# Mutations at a nanobody interface with a DUF4398 domain protein

The target is a DUF4398 domain-containing protein from Archaea.

Target sequence: MADEKGGKQMAAFLIKKGDYLSGLAVTHAQSAEHEKAKKLYLQAASWYKKAGAEEKKKGAISLAREQASLEQEADK

Starting nanobody, numbered sequentially along the chain: QVQLVESGGGSVQAGGSLRLSCAASGRTFRYYNMAWFRQAPGKERENVAVITWLNGKTYYAESVKGRFTISRDNAKNTVYLQMNSLKPEDTAVYYCAASGAFEGGLREPSRYAYWGQGTQVTVSS

Structure prediction before any mutation:
């Protein structure tokens, strides 16, 4: 009982950390700071992994990869 | 490169309907929260509707509830805005926008990194 309740509270906390980082990533993406945005999405994915939030983890990794591609285009 | 292209705008008489489409380039569309914003002359850009990527939850500006419907089709990389019972005050340039922020502030333009060029909707009396 307490273990399940603590697990849900911990997961919600970890998801909140990931969500915050995904928001910061958008700010950097808007400024064409793609390497920073990529790193923030990867950090968000790490928090989502710890939370068991598999779909958000997959989304964060996918958006990080997109930022990496945008960085390569910008480095011309 | 993520690009958004709106279509479906035009002129219609009050009471009419229009359906806007927004086609997205790129392979990551399914992971973006999508929104429609609009801007009338001399006014600030305002959120009209949001649809989330994870569970498809929708949010609407109070002024359009019951009249507008946002939807998405991940297979076509497209988001839609069905606009019914149009009023002259709906006249604006409508913008499609994409956010890589997963939660929080999804009605705020500052949460959206990618924007279309806009499509004009004109509703005459």
């Amino acid at each position: 009982m307490a273990d399940e309740k603590g697990g849900k509270q911990m997961a919600a906390f970890l998801i909140k950390k990931g969500d915050y980082l995904s928001g910061l990533a958008v700010t950097h993406a808007q400024s064409a700071e793609h390497e920073k945005a990529k790193k923030l999405y990867l950090q968000a994915a790490s928090w989502y992994k710890k939370a068991g939030a598999e779909e958000k983890k997959k989304g964060a990794i996918s958006l990080a990869r997109e930022q990496a591609s945008l960085e390569q285009e910008a480095d011309k | 490169q993520v690009q958004l292209v709106e279509s479906g705008g035009g002129s219609v008489q009050a009471g009419g309907s229009l359906r806007l489409s927004c086609a997205a380039s790129g392979r990551t569309f399914r992971y973006y929260n999508m929104a429609w914003f609009r801007q009338a002359p001399g006014k600030e850009r305002e959120n009209v509707a949001v649809i989330t990527w994870l569970n498809g939850k929708t949010y609407y500006a109070e002024s359009v509830k019951g009249r507008f419907t946002i939807s998405r089709d991940n297979a076509k990389n497209t988001v839609y805005l069905q606009m019914n019972s149009l009023k002259p005050e709906d006249t604006a340039v409508y913008y499609c926008a994409a956010s890589g922020a997963f939660e929080g502030g999804l009605r705020e333009p500052s949460r959206y990194a990618y924007w279309g060029q806009g499509t004009q909707v004109t509703v005459s009396s």

Every structure and every effect on binding described here was computed by a structure prediction model, not measured, and may not reflect real binding.

## Step 1: S99T

When S99T was put into the binder, predicted affinity for the target rose. The mutation was carried forward.

Residue 99 sits in CDR3, where Ser99 made only light contact with the target's Val26. Thr99 kept that same light contact. Elsewhere in CDR3, the binder's Ala113 now packed against the target's Gln30. Threonine adds one methyl group to serine, which may suit a nonpolar neighbor such as Val26, but the contacts changed too little to explain the gain with any certainty.

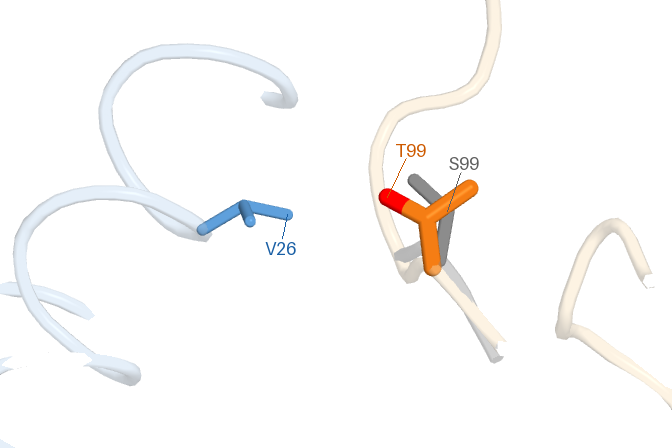
Close-up of S99T, with the old side chain in gray, the new one in orange and the target's Val26 in blue. Each close-up shows one of several predicted models, with close polar atoms joined by dashes; the text follows the consensus of the predictions, so the two can differ.

## Step 2: L54F + A113Q

Under L54F + A113Q, the modelled affinity of the binder moved upward. Both mutations were carried forward.

In CDR2, Leu54 had packed on the target's Glu55 and Lys56, and Phe54 rested on the same two residues. In CDR3, Ala113 had touched only the target's Gln30, while the longer Gln113 reached both Val26 and Gln30. The side chain of the binder's Arg111 also gained a hydrogen bond to the backbone of the target's Gly23. Both new side chains are larger than the ones they replaced, so extra contact surface is a plausible reason for the gain. The two were made together, so their shares can't be separated.

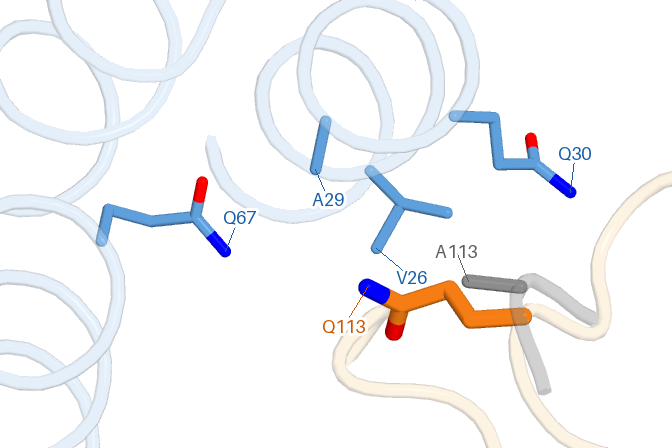
Close-up of A113Q, with the target's Val26, Ala29, Gln30 and Gln67.

## Step 3: Y32K + Y112R

Binding affinity following Y32K + Y112R was predicted to turn out far lower. Neither mutation was kept.

In the best design so far, Tyr32 in CDR1 did two jobs: its ring packed against the target's Leu63, and it formed a hydrogen bond with the target's Glu66. Tyr112 in CDR3 contributed a hydrogen bond from its backbone to the target's Gln30. With both residues changed, the model no longer placed either new side chain reliably, so no replacement contacts can be read from it. Lysine could in principle attract Glu66 by charge, but it has no aromatic ring to set against Leu63, and that may be part of the loss.

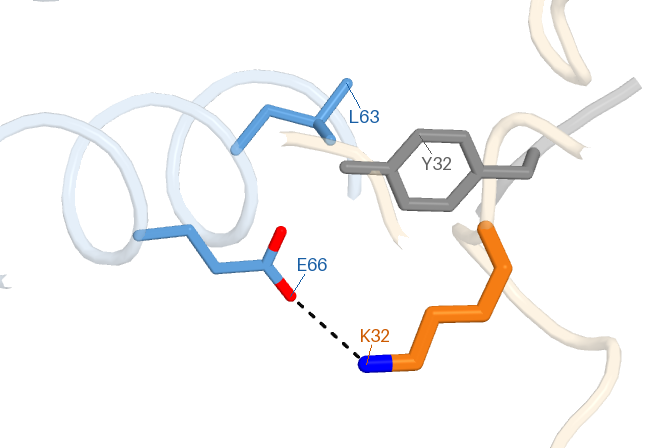
Close-up of Y32K, with the target's Leu63 and Glu66.

## Step 4: Y32H + T99D

Y32H + T99D vs. the best design so far: much weaker, by prediction. The design stayed as it was after step 2.

Tyr32 was again the residue that packed on the target's Leu63 and hydrogen-bonded to Glu66, while Thr99 lay lightly against Val26. Neither His32 nor Asp99 settled into a position the model could support. Aspartate brings a negative charge toward nonpolar Val26, an unfavorable swap on general grounds. Histidine keeps a ring, but a smaller and more polar one than tyrosine's. The pair doesn't show which change did more harm.

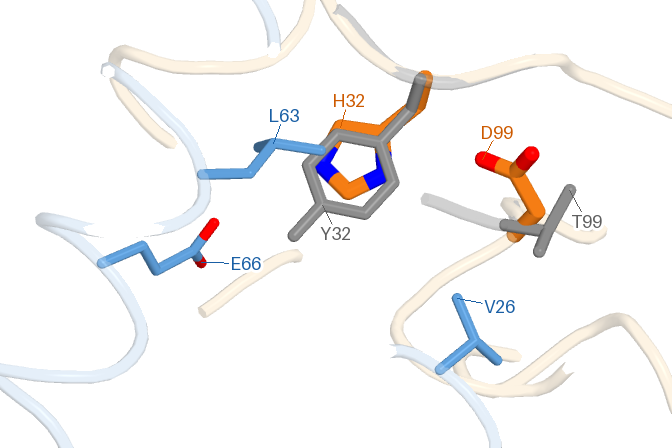
Close-up of Y32H + T99D, laid onto the earlier design's pose, with the target's Val26, Leu63 and Glu66.

## Step 5: W53F + S110A

W53F + S110A appeared, in the model, to have almost no effect on binding to the target. The mutations were not carried forward.

Trp53 in CDR2 had packed on the target's Lys56 and Gly59; the smaller Phe53 kept Lys56 but lost Gly59. In CDR3, Ser110 had bonded to the target's Gln30 through its backbone, and Ala110 did the same, as might be expected when the side chain isn't the part making the bond. Around them, the binder's Ala101 came into closer contact with the target's Val26, while Tyr31 lost its packing on Leu63. These small gains and losses may have roughly cancelled.

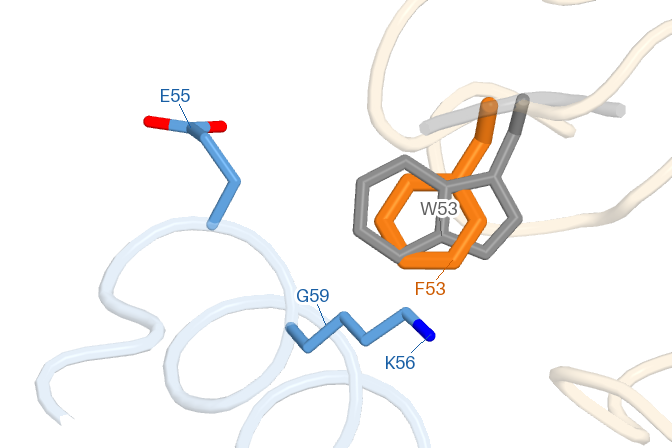
Close-up of W53F, with the target's Glu55, Lys56 and Gly59.

## Step 6: F54S + G100V

When F54S + G100V went into the binder, predicted affinity for the target fell sharply. Both mutations were dropped.

Phe54 had packed on the target's Glu55 and Lys56. Gly100, in CDR3, had given a backbone hydrogen bond to the target's Tyr41. Neither Ser54 nor Val100 was placed with confidence. Serine is too small and polar to replace the packing of a phenylalanine, and valine adds bulk where glycine had no side chain at all. Either change could have contributed, and the pair can't be divided.

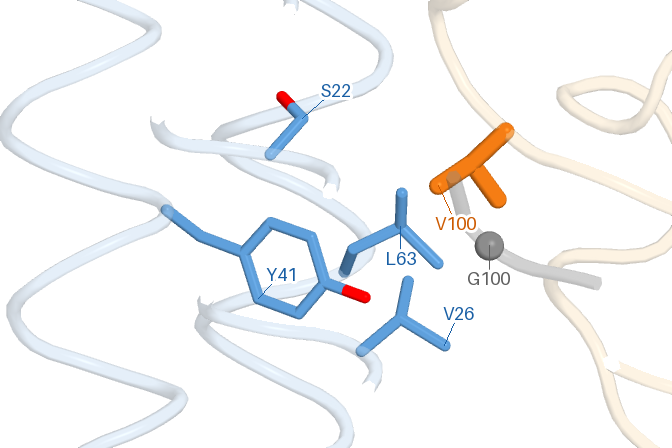
Close-up of G100V, with the target's Ser22, Val26, Tyr41 and Leu63.

## Step 7: A101L

Under A101L, the modelled affinity of the binder moved downward. The best design so far kept its alanine.

This mutation was tried alone, so the result belongs to position 101. Ala101 in CDR3 lay lightly against four target residues: Ser22, Gly23, Val26 and Tyr41. Leu101 retained only slight contact with Gly23 and Val26, even though it is the larger side chain. The binder's Arg111 gained a hydrogen bond to the target's Thr27, but that evidently didn't make up the difference. The likeliest reading is that there is little room for bulk here.

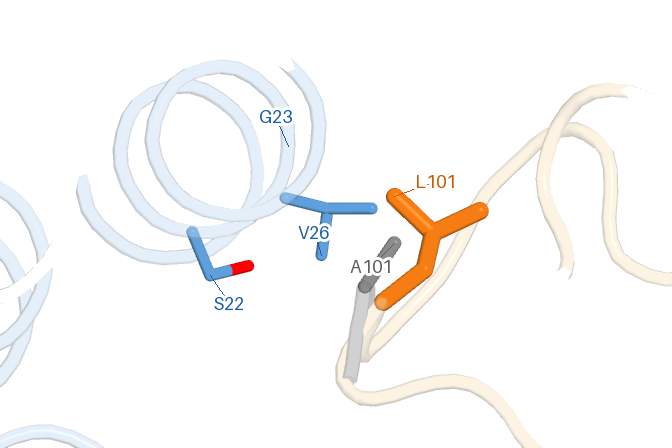
Close-up of A101L, with the target's Ser22, Gly23 and Val26.

## Step 8: N33S + E103F

Binding affinity following N33S + E103F was predicted to turn out lower. Neither mutation was kept.

Asn33 in CDR1 had no steady contact with the target, and neither did Ser33. Glu103 in CDR3 had packed on the target's Asp19, and Phe103 packed on Asp19 and also on Tyr20. On paper the interface gained a contact, so the contacts don't explain the drop. The step is a useful reminder that more touching residues need not mean tighter predicted binding.

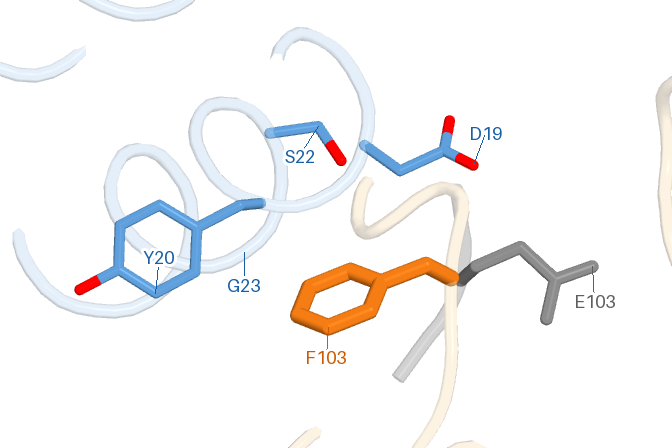
Close-up of E103F, with the target's Asp19, Tyr20, Ser22 and Gly23.

## Step 9: G100D + E103S

G100D + E103S vs. the best design so far: much weaker, by prediction. The design didn't change.

Gly100 had supplied its backbone hydrogen bond to the target's Tyr41, and Glu103 had packed on the target's Asp19. The model could not position Asp100 or Ser103 reliably. Aspartate puts both a side chain and a negative charge where glycine had neither, which may have disturbed this part of CDR3. The shortened side chain at 103 may have mattered too, and this pair doesn't settle it.

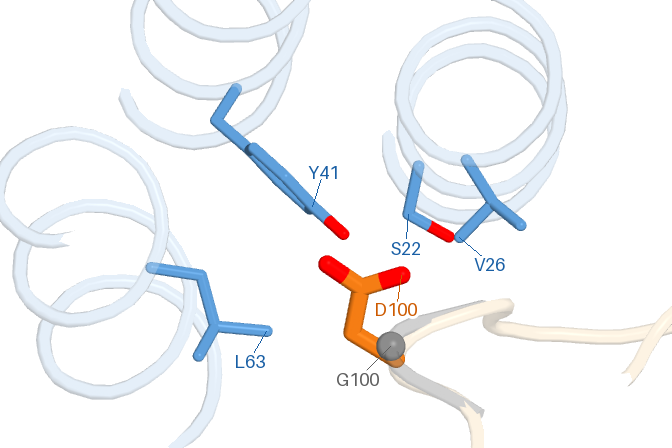
Close-up of G100D, laid onto the earlier design's pose, with the target's Ser22, Val26, Tyr41 and Leu63.

## Step 10: R30G + E103L

R30G + E103L appeared, in the model, to leave binding to the target about where it was. The mutations were not carried forward.

Arg30 in CDR1 was only grazing the target's Glu55 in the best design so far, and Gly30 made no steady contact. Leu103 packed on the target's Asp19, just as Glu103 had. Losing a weakly engaged arginine probably cost little, and a glutamate facing an aspartate has no charge attraction to lose. That reading holds only for the two together, since opposing effects could be hidden in the pair.

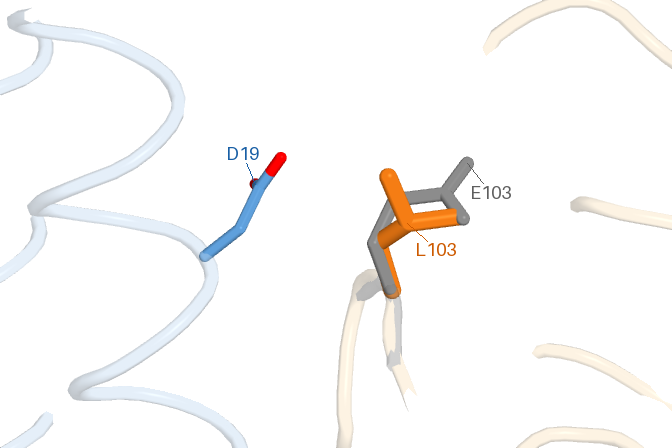
Close-up of E103L, with the target's Asp19.

## Step 11: T28A + F102L

When T28A + F102L went into the binder, predicted affinity for the target fell steeply. Both original residues stayed.

Thr28 in CDR1 had packed on the target's Glu66 and hydrogen-bonded to it; Ala28 only grazed it. Phe102 in CDR3 had the widest reach of any binder residue, packing on the target's Ser22, Tyr48, Lys56, Gly59, Ala60 and Leu63, with a backbone hydrogen bond to Ser22. Leu102 kept that backbone bond and the packing on Ser22 and Tyr48, with Ala60 still in contact, but lost Lys56, Gly59 and Leu63. Leucine is nonpolar too, so the smaller, non-aromatic side chain is the likelier problem at 102, though the loss at 28 may have added to it.

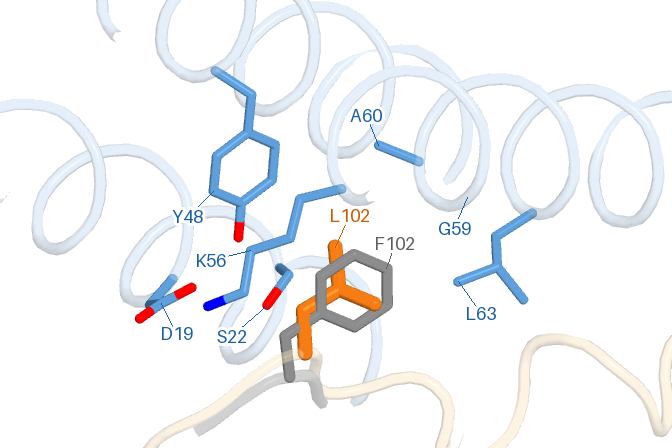
Close-up of F102L, with the target's Asp19, Ser22, Tyr48, Lys56, Gly59, Ala60 and Leu63.

## Step 12: Y32N + F54M

Under Y32N + F54M, the modelled affinity of the binder moved far downward. Neither mutation was kept.

Tyr32 had covered the target's Leu63 and bonded to Glu66, and Phe54 had packed on Glu55 and Lys56. Asn32 and Met54 both lacked a dependable position in the model. Asparagine is polar but has no ring to place against Leu63, which probably hurt. Methionine is nonpolar and fairly long, so its part in the loss is harder to judge.

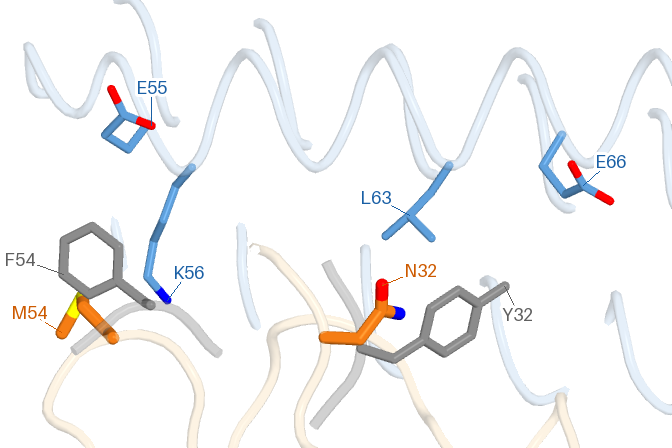
Close-up of Y32N + F54M, with the target's Glu55, Lys56, Leu63 and Glu66.

## Step 13: F54I + Y112R

Binding affinity following F54I + Y112R was predicted to turn out lower. The best design so far remained the one from step 2.

Here the model did place both residues. Ile54 packed on the target's Glu55 and Lys56, as Phe54 had, and Arg112 preserved the backbone hydrogen bond to Gln30. The binder's Trp53 even gained contact with Glu55. The contact pattern therefore doesn't account for the loss. The missing aromatic ring at 54 or the new positive charge at 112 could be involved, but nothing here separates them.

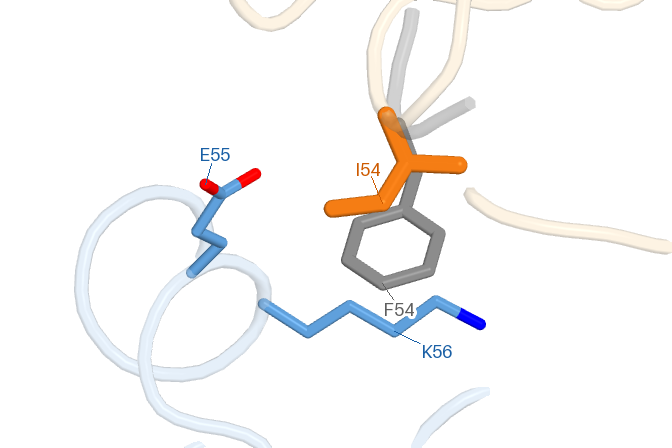
Close-up of F54I, with the target's Glu55 and Lys56.

## Step 14: A101S + G105I

A101S + G105I vs. the best design so far: stronger, by prediction. Both mutations were carried forward.

Ser101 kept the light contacts Ala101 had made with the target's Ser22, Gly23, Val26 and Tyr41. Residue 105, also in CDR3, had no steady contact with the target as glycine or as isoleucine. The differences appeared around them: the binder's Gln1 packed on the target's Leu70, Phe102 on Asp19 and Glu103 on Tyr20. In exchange, Phe102 lost Lys56, and Arg111 lost its hydrogen bond to the backbone of Gly23. Serine is nearly as small as alanine, which fits a tight spot at 101. How Ile105 contributed, if it did, isn't visible in the contacts.

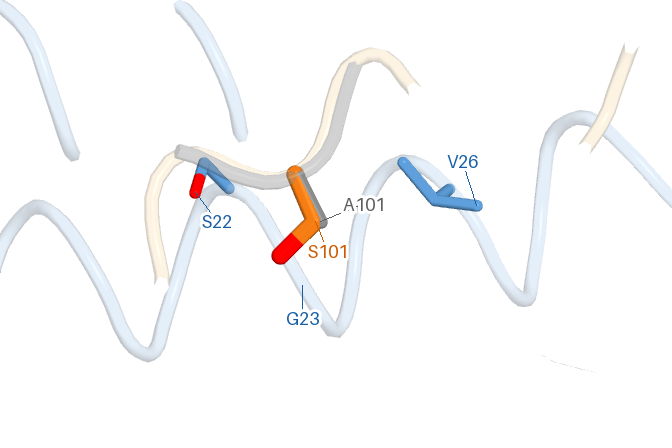
Close-up of A101S, with the target's Ser22, Gly23 and Val26.

## Step 15: G100S + S101L

G100S + S101L appeared, in the model, to impair binding to the target severely. The design from step 14 stood.

Ser100 exchanged the backbone hydrogen bond of Gly100 for another hydrogen bond to the target's Tyr41, and it packed on Leu63. Leu101 packed on Gly23 and Val26 but gave up Ser22 and Tyr41. Meanwhile CDR1 loosened: Thr28 lost its packing on the target's Leu63 and Glu66, and Tyr31 lost Leu63. Added bulk at two neighboring positions may have pushed the binder out of its earlier fit.

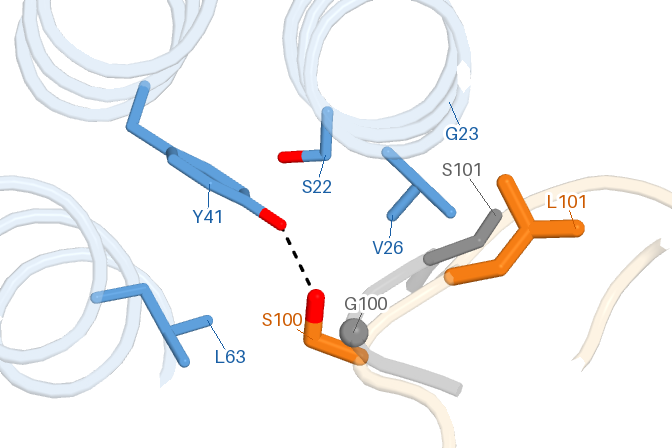
Close-up of G100S + S101L, with the target's Ser22, Gly23, Val26, Tyr41 and Leu63.

## Step 16: F102Q + Y114P

When F102Q + Y114P went into the binder, predicted affinity for the target dropped by a large margin. Neither mutation was kept.

Gln102 held on to the target's Asp19 and Ser22, including the backbone hydrogen bond to Ser22, but lost Tyr48, Gly59, Ala60 and Leu63. Tyr114, near the end of CDR3, had lightly touched Glu66 and Leu70; Pro114 touched nothing steadily. The binder's Gly100 also lost its bond to Tyr41, Thr28 its packing on Leu63, and Glu103 its packing on Asp19. A polar glutamine is a poor stand-in for a phenylalanine among these largely nonpolar contacts, though the proline may share the blame.

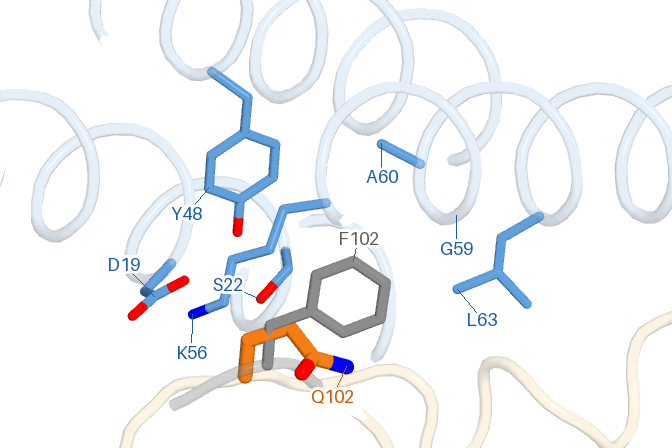
Close-up of F102Q, with the target's Asp19, Ser22, Tyr48, Lys56, Gly59, Ala60 and Leu63.

## Step 17: T99S

Under T99S, the modelled affinity of the binder barely moved. Thr99 was retained.

This mutation, made alone, restored the starting residue. Ser99 grazed the target's Val26, just as Thr99 had, and the side chain of the binder's Arg111 regained its hydrogen bond to the backbone of Gly23. The methyl group that accompanied a gain in step 1 made no clear difference in this later design, so its value is uncertain.

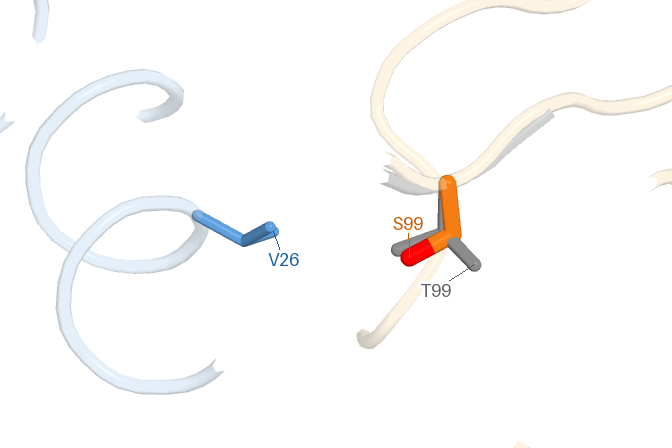
Close-up of T99S, with the target's Val26.

## Step 18: S101H + Y112S

Binding affinity following S101H + Y112S was predicted to turn out far lower. The best design so far was unchanged.

His101 packed on the target's Gly23 but lost the light contacts with Ser22, Val26 and Tyr41. Ser112 still made the backbone hydrogen bond to Gln30. Farther away, the binder's Gln1 lost both its backbone hydrogen bond to the target's Glu66 and its packing on Leu70, and Thr28 lost Leu63. Histidine's size at 101 is a likely contributor, but losing the tyrosine at 112 may count as well.

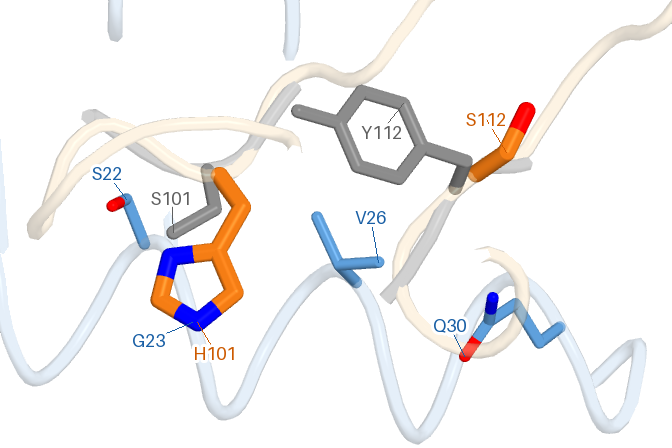
Close-up of S101H + Y112S, with the target's Ser22, Gly23, Val26 and Gln30.

## Step 19: Y31R + S110R

Y31R + S110R vs. the best design so far: roughly equivalent, by prediction. The mutations were not carried forward.

Tyr31 in CDR1 had packed on the target's Gly59, Ser62 and Leu63. Arg31 formed a salt bridge with Glu55 and packed on Lys58, Gly59 and Leu63, giving up Ser62. Arg110 kept the backbone hydrogen bond to Gln30. The new charge attraction to Glu55 may have made up for the lost tyrosine ring.

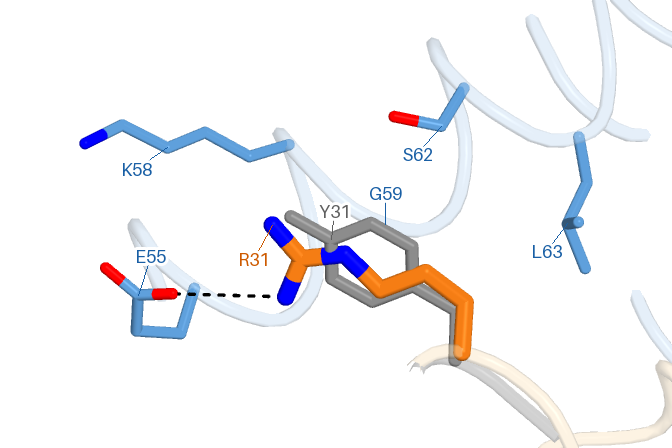
Close-up of Y31R, with the target's Glu55, Lys58, Gly59, Ser62 and Leu63.

## The best design overall

The best design overall was the one reached at step 14, carrying S99T, L54F, A113Q, A101S and G105I. Its predicted affinity was far higher than that of the starting nanobody.

Final sequence: QVQLVESGGGSVQAGGSLRLSCAASGRTFRYYNMAWFRQAPGKERENVAVITWFNGKTYYAESVKGRFTISRDNAKNTVYLQMNSLKPEDTAVYYCAATGSFEGILREPSRYQYWGQGTQVTVSS

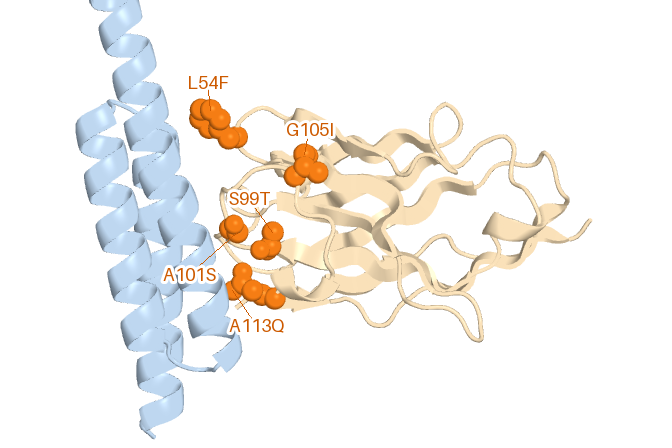
The whole final complex, with the target in pale blue, the binder in pale orange and the side chains that differ from the start as orange spheres.

## What this target wants from a binder

The predictions favor an aromatic anchor at 102. Phenylalanine there spans the target's Asp19, Ser22, Tyr48, Gly59, Ala60 and Leu63, and both leucine and glutamine came with large losses, each alongside a second mutation. They also favor tyrosine at 32, which pairs packing on Leu63 with a hydrogen bond to Glu66. Lysine, histidine and asparagine all fared far worse there, again always in pairs.

Position 100 is best left as glycine, bonding to Tyr41 through its backbone: valine, aspartate and serine each accompanied a steep drop. Position 101 wants a small side chain, alanine or serine. Leucine alone weakened predicted binding, and leucine and histidine did badly in pairs. At 54, phenylalanine against Glu55 and Lys56 is the favored choice, though its alternatives were never tested alone. Gln113, which reaches Val26 and Gln30, and Ile105, which touches nothing steadily, each arrived in a favorable pair and deserve only cautious credit.

Other positions look more forgiving. Serine and threonine were about equal at 99 in the later design. Changes at 30, 31, 53 and 110 left predictions nearly level, although only in pairs. Leucine was tolerated at 103 in one such pair, while phenylalanine and serine there appeared in weaker ones.

What to avoid, then, is bulk at 100 and 101, loss of the aromatic rings at 32 and 102, and the assumption that an added contact must bring added affinity.